User: What is the target?

Advisor: It is a LytR/AlgR family response regulator transcription factor from Spirosomataceae, possibly just one domain of it.

User: Here is the target sequence: MKTNSSKCCSRSLSLSKAKGFVHLGGRLHENPENISLLKADINYTHIYFTDGSHKLVATTLGILEKRLPKNFFRVNRSTVVSLKNIRPSENEDQIFGEKGGAIRISRRRKEAFKMQYQKFKQA

And the starting binder, a 73-residue minibinder: MSIKEKILKEIDKLIKELEKSGDDYIEKMLIKMLKMLRKRIYNGKFKDEKQLKDIFNALLDEIEDYREKKRNQ

Predicted starting complex, target first:
């Protein structure tokens, strides 16, 4: 399982200002290494962490996309994924998240996704 | 009073408090978000009380973050 005590510590208030942490909304700051997936809910964003937990913030997905490092990719209107935490599919229209759920890649983004994922895998 | 009714009452209270300042861009944005949430609640666009609480708490955390930063200016 991916949950461990170090992930819990990364959410503590004493670590919220650590170098590399990203402001996700309200008082929530987080190490982006701990983020698996972000999903829009109107003007709110669900943030799913690698330890299986999640939080909801009153920050839009578009704003969060701009704050996240380059290993995050917006695959469609409602979803940003961590390239570390996906598995490609034989169906080019989709990828799989850590929990096995299918995530659809919009047509306009398929070529950019392929290029970025290849680049990420070679880094 | 139901959780829904309590949240609606708190939303109206927060809007009134924020409107007193009047000119701050962030306060105007927070008021807009509160009004959007009020409309979402009236239209029943939530699955259950847990989702409603989570949505309200997310916005409340944004408001509390703003108030802390303003107090420290």
């Amino acid at each position: 399982m991916k949950t461990n005590s170090s992930k819990c510590c990364s959410r503590s208030l004493s670590l919220s200002k650590a170098k590399g942490f990203v402001h996700l909304g309200g008082r929530l700051h987080e190490n982006p290494e701990n983020i698996s997936l972000l999903k829009a809910d109107i003007n709110y964003t669900h943030i799913y962490f690698t330890d299986g937990s999640h939080k909801l913030v009153a920050t839009t997905l578009g704003i969060l996309e701009k704050r996240l490092p380059k290993n995050f990719f917006r695959v469609n209107r409602s979803t940003v994924v961590s390239l570390k935490n996906i598995r490609p599919s034989e169906n080019e229209d989709q990828i799989f998240g850590e929990k096995g759920g299918a995530i659809r890649i919009s047509r306009r983004r398929k070529e950019a996704f392929k290029m970025q994922y290849q680049k990420f895998k070679q880094a | 009073m139901s959780i829904k009714e309590k949240i609606l009452k708190e939303i109206d209270k927060l809007i009134k408090e924020l409107e007193k300042s009047g000119d701050d861009y962030i306060e105007k944005m927070l008021i807009k978000m509160l009004k959007m949430l009020r409309k979402r609640i009236y239209n029943g666009k939530f699955k259950d009380e847990k989702q409603l609480k989570d949505i309200f708490n997310a916005l409340l955390d944004e408001i509390e973050d703003y108030r802390e930063k303003k107090r420290n200016q």

Where is the site?

Advisor: It spans the target's strand residues His23, Gly25, His29, Asp41, Tyr44, His46, Leu56 and Val57, and loop residues Gly26, Arg27, Ile42, Asn43, Ala58 and Thr59. The binder meets it with helices 2 and 3. All structures and outcomes here are computed, with nothing measured in a lab. Each step mutates the parent sequence, the best binder so far, and is compared with it.

User: The first step is E64L, in helix 3, where Glu64 forms a salt bridge with target Arg27. What happens?

Advisor: Predicted binding is reduced. Leucine only grazes Arg27, and losing the charge pair probably explains the cost.

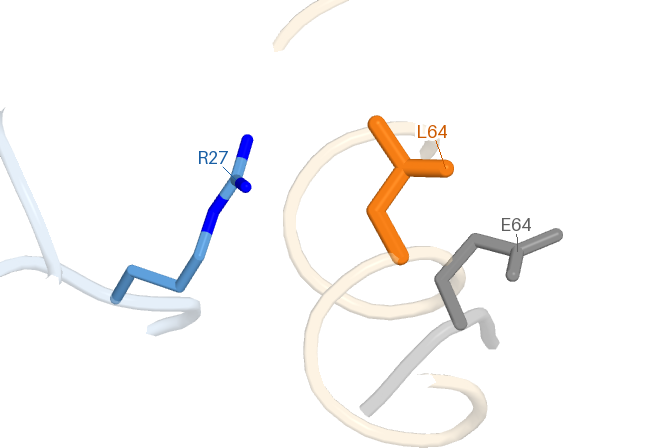
E64L beside target Arg27, with the old side chain gray, the new one orange and target residues blue. Only one of the repeated predictions is pictured each time, with dashes for its possible hydrogen bonds; a bond that most other predictions lack is treated as absent in the text.

User: What about D54R? Asp54, in helix 3, just brushes target Leu56.

Advisor: It is computed to be strongly unfavorable. The binder can no longer be placed with confidence, so contacts offer no explanation.

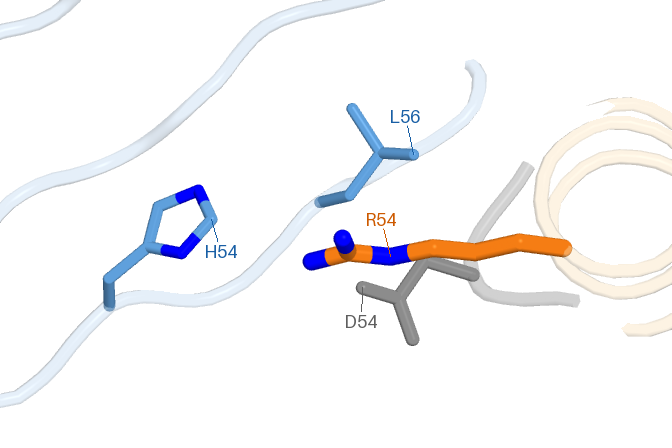
D54R with target His54 and Leu56.

User: And D54T, at the same position?

Advisor: This is a much poorer predicted binder. Threonine packs against target Leu56, but binder Met36 and Arg40 lose their contacts across target Asp41 to Asn43. With both replacements costly, aspartate may help set the binding orientation.

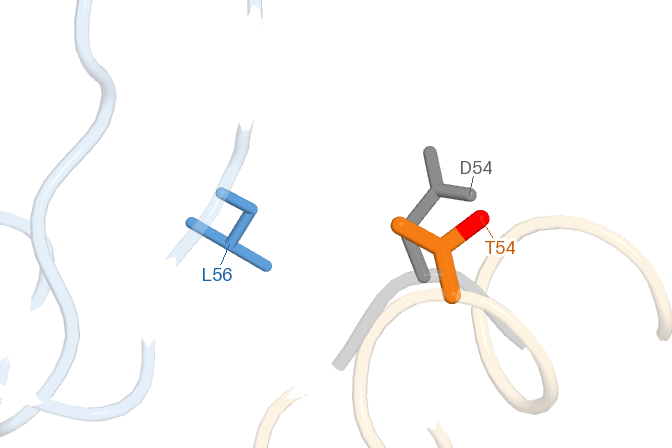
D54T with target Leu56.

User: Gln51, in helix 3, hardly reaches target Asp41. How does Q51Y do?

Advisor: It outperforms in silico and becomes the parent sequence. Tyrosine packs against target Asp41 and His46 and hydrogen-bonds to both, so a ring with a polar tip seems to suit this spot.

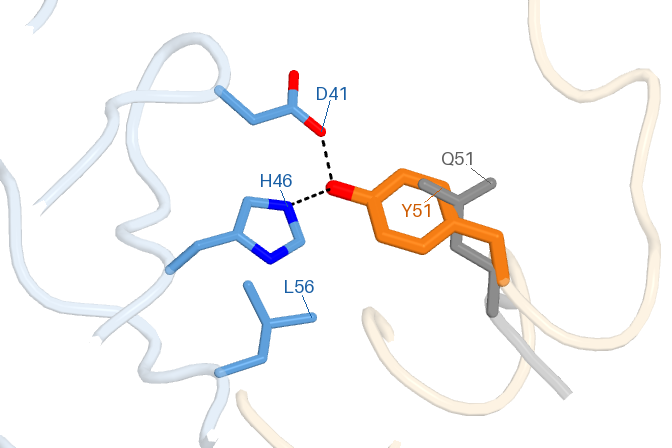
Q51Y with target Asp41, His46 and Leu56.

User: Next is D61N/E62D/D65Y, in helix 3. Asp61 and Asp65 lie against target Gly26 and Arg27, with Asp61 also salt-bridging Arg27 and bonding to its backbone. Glu62 hydrogen-bonds to the Gly26 backbone.

Advisor: Predicted binding is improved, and all three mutations are carried forward. Asn61 gives up Arg27, Asp62 keeps the backbone bond, and Tyr65 covers target His23, Gly26 and Arg27. Binder Glu64 also leaves Arg27. The ring's broader packing may help, but this step cannot apportion credit.

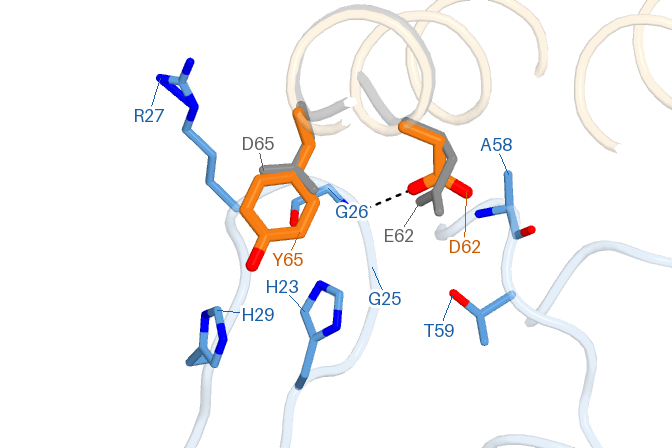
D65Y and E62D near target His23, Gly26, Arg27 and Thr59.

User: What does Y51F do, given Tyr51's bonds to target Asp41 and His46?

Advisor: The calculation disfavors it. Phenylalanine packs on target His46 and Leu56 but makes neither hydrogen bond, suggesting that the hydroxyl matters.

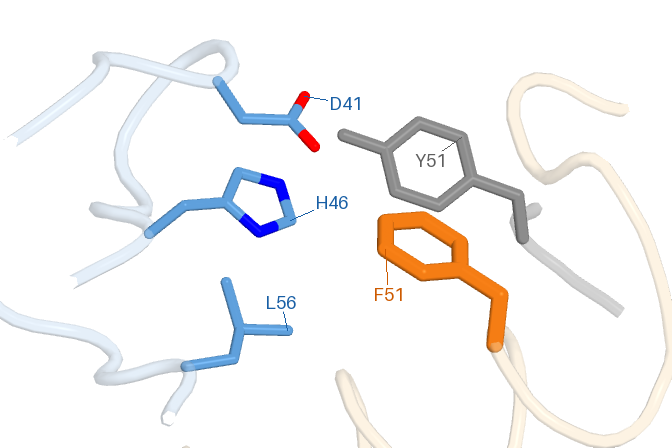
Y51F with target Asp41, His46 and Leu56.

User: Consider I55V/L59F/D62Q, in helix 3. Ile55 rests on target Tyr44 and Leu56, Leu59 on target Ala58, and Asp62 bonds to the Gly26 backbone.

Advisor: It underperforms badly in silico. Val55 loses Leu56, Phe59 adds Tyr44, and Gln62 keeps its bond while reaching target Ala58. Despite further new contacts, binder Tyr51 loses its Asp41 bond and binder Ala58 leaves Tyr44. Redistributing bulk may disturb the central fit.

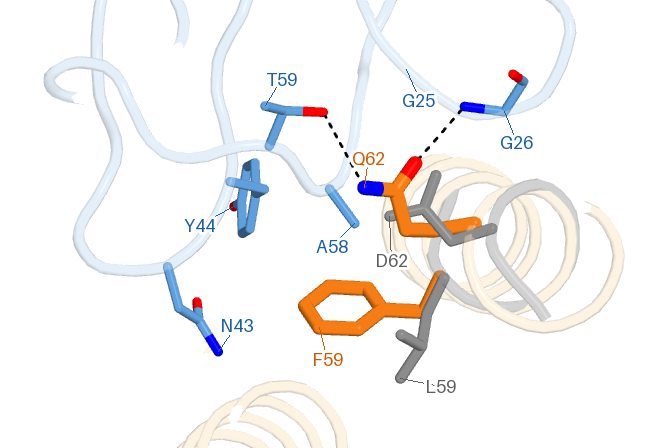
D62Q and L59F near target Gly26, Tyr44 and Ala58.

User: How about M36N/I55K/D62E? Met36, in helix 2, leans on target Asn43, while Ile55 and Asp62 sit as before.

Advisor: The set is computed to be highly unfavorable. Asn36 scarcely meets Asn43, and Glu62 keeps the Gly26 bond. Lys55 retains its packing and pairs with target Asp41, while binder Arg40 loses Asp41 and Ile42, and Tyr51 its His46 bond. Lysine may compete with Arg40, though its effect is not isolated.

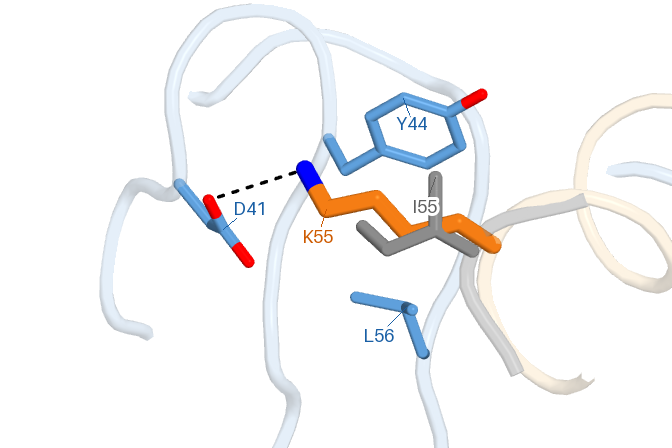
I55K with target Asp41, Tyr44 and Leu56.

User: L37F/I55R/D62S changes those two helix 3 positions along with Leu37, in helix 2, which grazes target Tyr44. What results?

Advisor: Predicted binding is sharply reduced. The binder shifts, none of the new residues holds a stable contact, and the Arg40 salt bridge and Tyr51's hold on target His46 disappear. Bulk and charge in the hydrophobic center could be responsible.

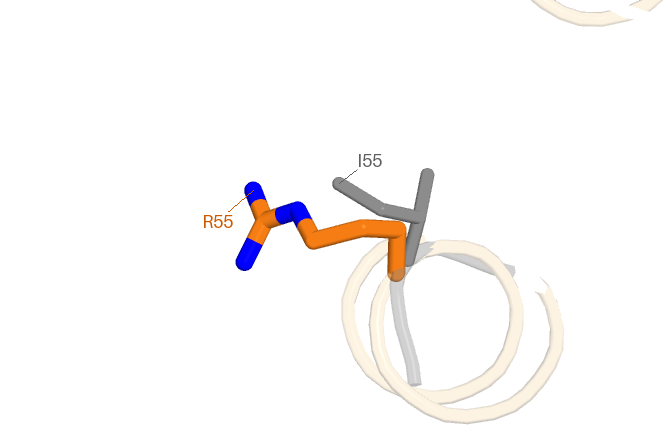
I55R, with the old binder overlaid on the new pose and no target residue close enough to draw.

User: Lys4, in helix 1, has no lasting contact with the target. What about K4H?

Advisor: It is a poorer predicted binder. Histidine makes no lasting contact either, so the interface does not explain this.

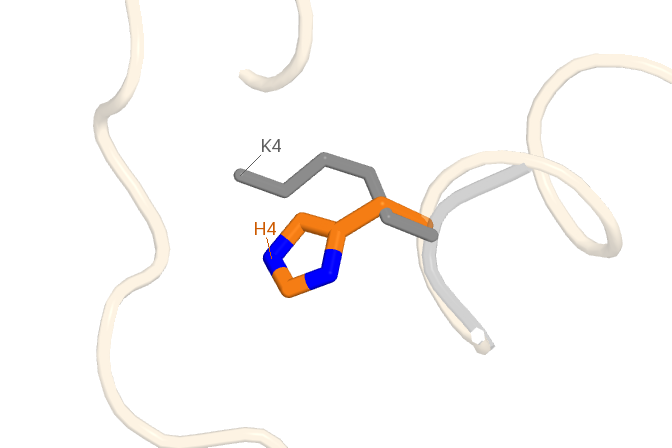
K4H, with the old binder overlaid on the new pose and no target residue within drawing range.

User: And E64K, now that Glu64 no longer engages the target?

Advisor: Predicted binding is essentially unchanged, and the parent sequence stays. Lysine also stays clear. This position apparently mattered only while it paired with target Arg27.

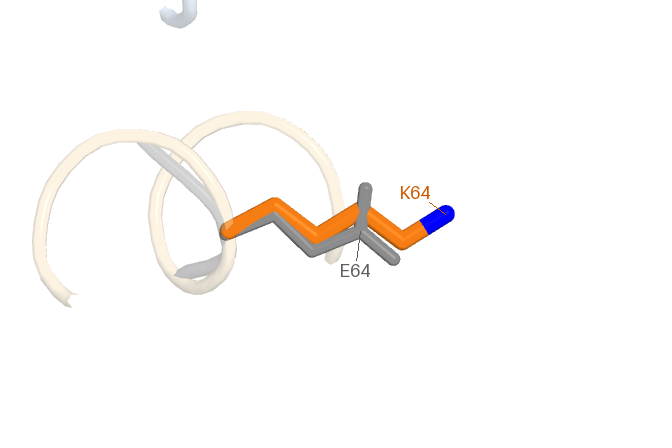
E64K, with the old binder overlaid on the new pose and no target residue near enough to show.

User: Take A58W/N61S/E68Q, in helix 3. Binder Ala58 nestles against target Tyr44, Leu56 and Val57, Asn61 skims Gly26, and Glu68 salt-bridges Arg27.

Advisor: The calculation heavily disfavors it and finds no reliable binding arrangement. Tryptophan plausibly cannot fit alanine's space, though removing Glu68's charge may contribute.

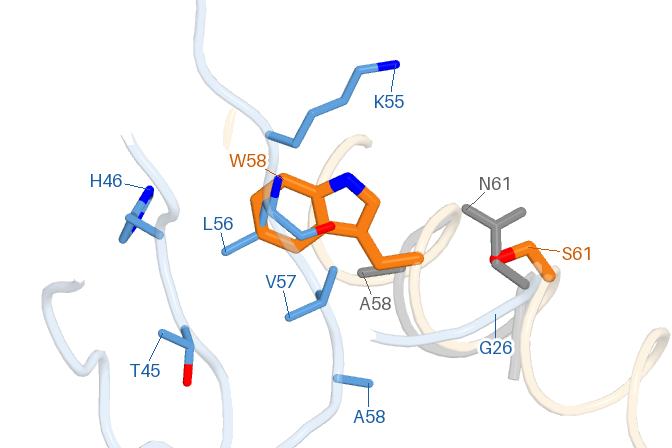
A58W and N61S overlaid on the earlier pose, near target Gly26, Leu56, Val57 and Ala58.

User: What of R40S/Y51W/L59H? Arg40, in helix 2, salt-bridges target Asp41 and packs on Ile42. Tyr51 holds Asp41 and His46, and Leu59 touches target Ala58.

Advisor: It underperforms by a wide margin in silico. Ser40 loses contact, Trp51 keeps Asp41 but not His46, and His59 bonds to target Tyr44. Binder Ala58 slips off Tyr44 and Leu56. These losses probably outweigh the new contacts.

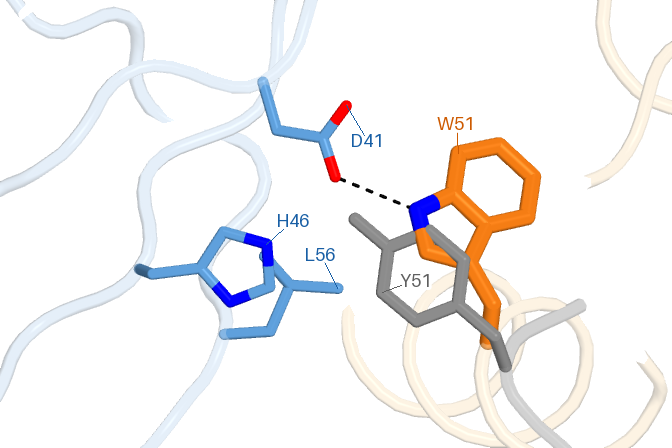
Y51W with target Asp41, His46 and Leu56.

User: Then K16R/I55L/D62E? Lys16, in helix 1, has no stable target contact, Ile55 lies on target Tyr44 and Leu56, and Asp62 bonds to Gly26.

Advisor: The calculation is about neutral, so the parent sequence stands. Arg16 stays clear. Leu55 packs on Tyr44 and bonds to it through its backbone, while binder Tyr51 picks up Leu56. Glu62 keeps Gly26 and adds target Gly25, Ala58 and Thr59. These conservative swaps seem tolerated together, but extra contacts bring no gain.

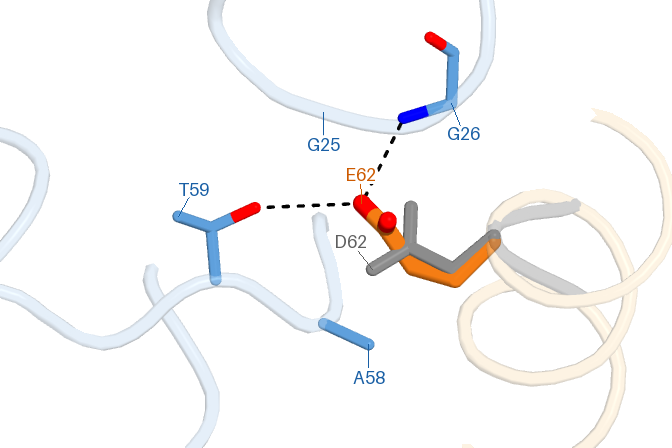
D62E, with the old binder overlaid on the new pose, near target Gly25, Gly26, Ala58 and Thr59.

User: How does L37I fare, given Leu37's light touch on target Tyr44?

Advisor: It is a far poorer predicted binder. Isoleucine still grazes Tyr44, but binder Met33 loses target Ala58, and Arg40 loses Asp41 and Ile42. Leucine's shape may help position helix 2.

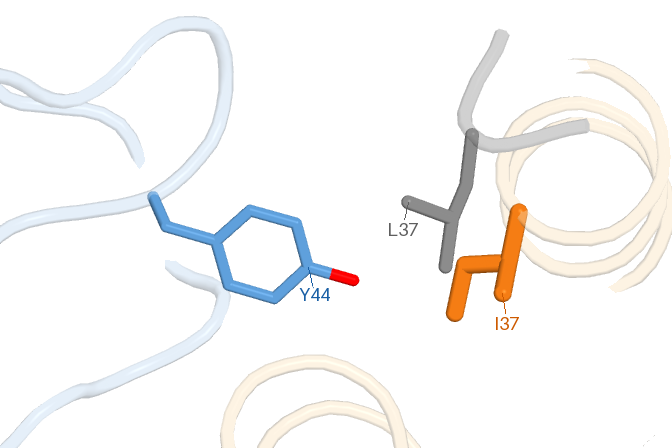
L37I with target Tyr44.

User: And Y65T, where Tyr65 covers target His23, Gly26 and Arg27?

Advisor: It is computed to be unfavorable. Threonine loses His23 and only skims the other two, while binder Leu59 leaves target Ala58. The ring's broad surface likely matters.

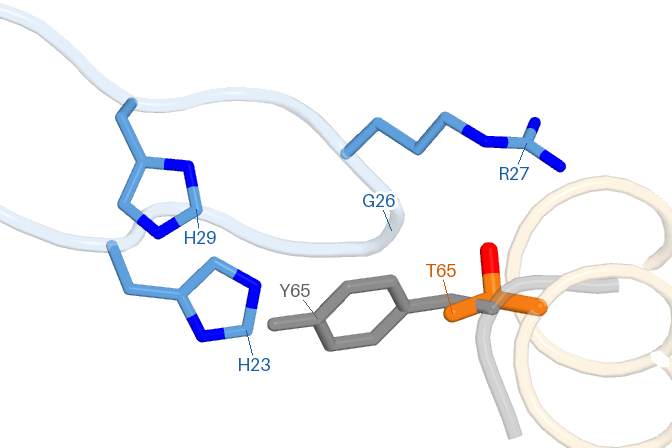
Y65T with target His23, Gly26, Arg27 and His29.

User: Which design comes out best?

Advisor: The one carrying Q51Y/D61N/E62D/D65Y, a far better predicted binder than the start, with a confidently modelled interface: MSIKEKILKEIDKLIKELEKSGDDYIEKMLIKMLKMLRKRIYNGKFKDEKYLKDIFNALLNDIEYYREKKRNQ

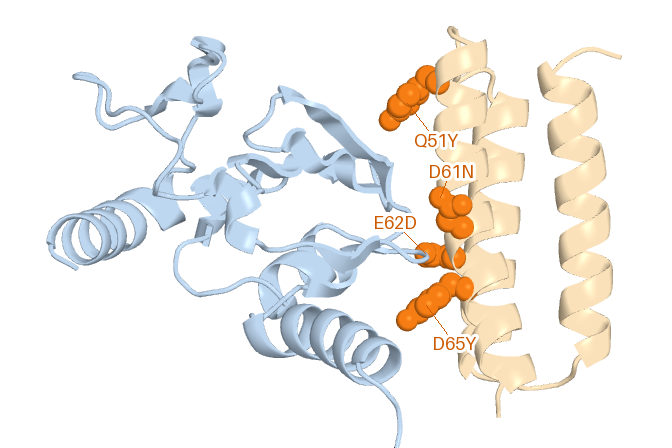
The final complex, with the target pale blue, the binder pale orange and side chains that differ from the start as orange spheres.

User: So what does this target want from a binder?

Advisor: The predictions favor tyrosine at binder position 51, its hydroxyl bonding to target Asp41 and His46, and at 65, its ring covering target His23, Gly26 and Arg27. Between them, they favor a snug hydrophobic center: isoleucine or leucine at 55 against target Tyr44, a small Ala58 against target Tyr44, Leu56 and Val57, and Leu59 against target Ala58.

Around this center, the favored design pairs Arg40 with target Asp41 and Glu68 with target Arg27, bonds an acidic residue at 62 to the target's Gly26 backbone, and packs Met33 and Met36 on target Ala58 and Asn43. Support for these and for the center comes from modelled contacts and combined mutations, so it is less direct than for the tyrosines.

The predictions argue against replacing binder Leu37 or Asp54, however light their contacts, or even Lys4. More tentatively, they disfavor positive charge at 55, bulk at 58 or 59, and new contacts gained at the expense of Arg40 or Tyr51.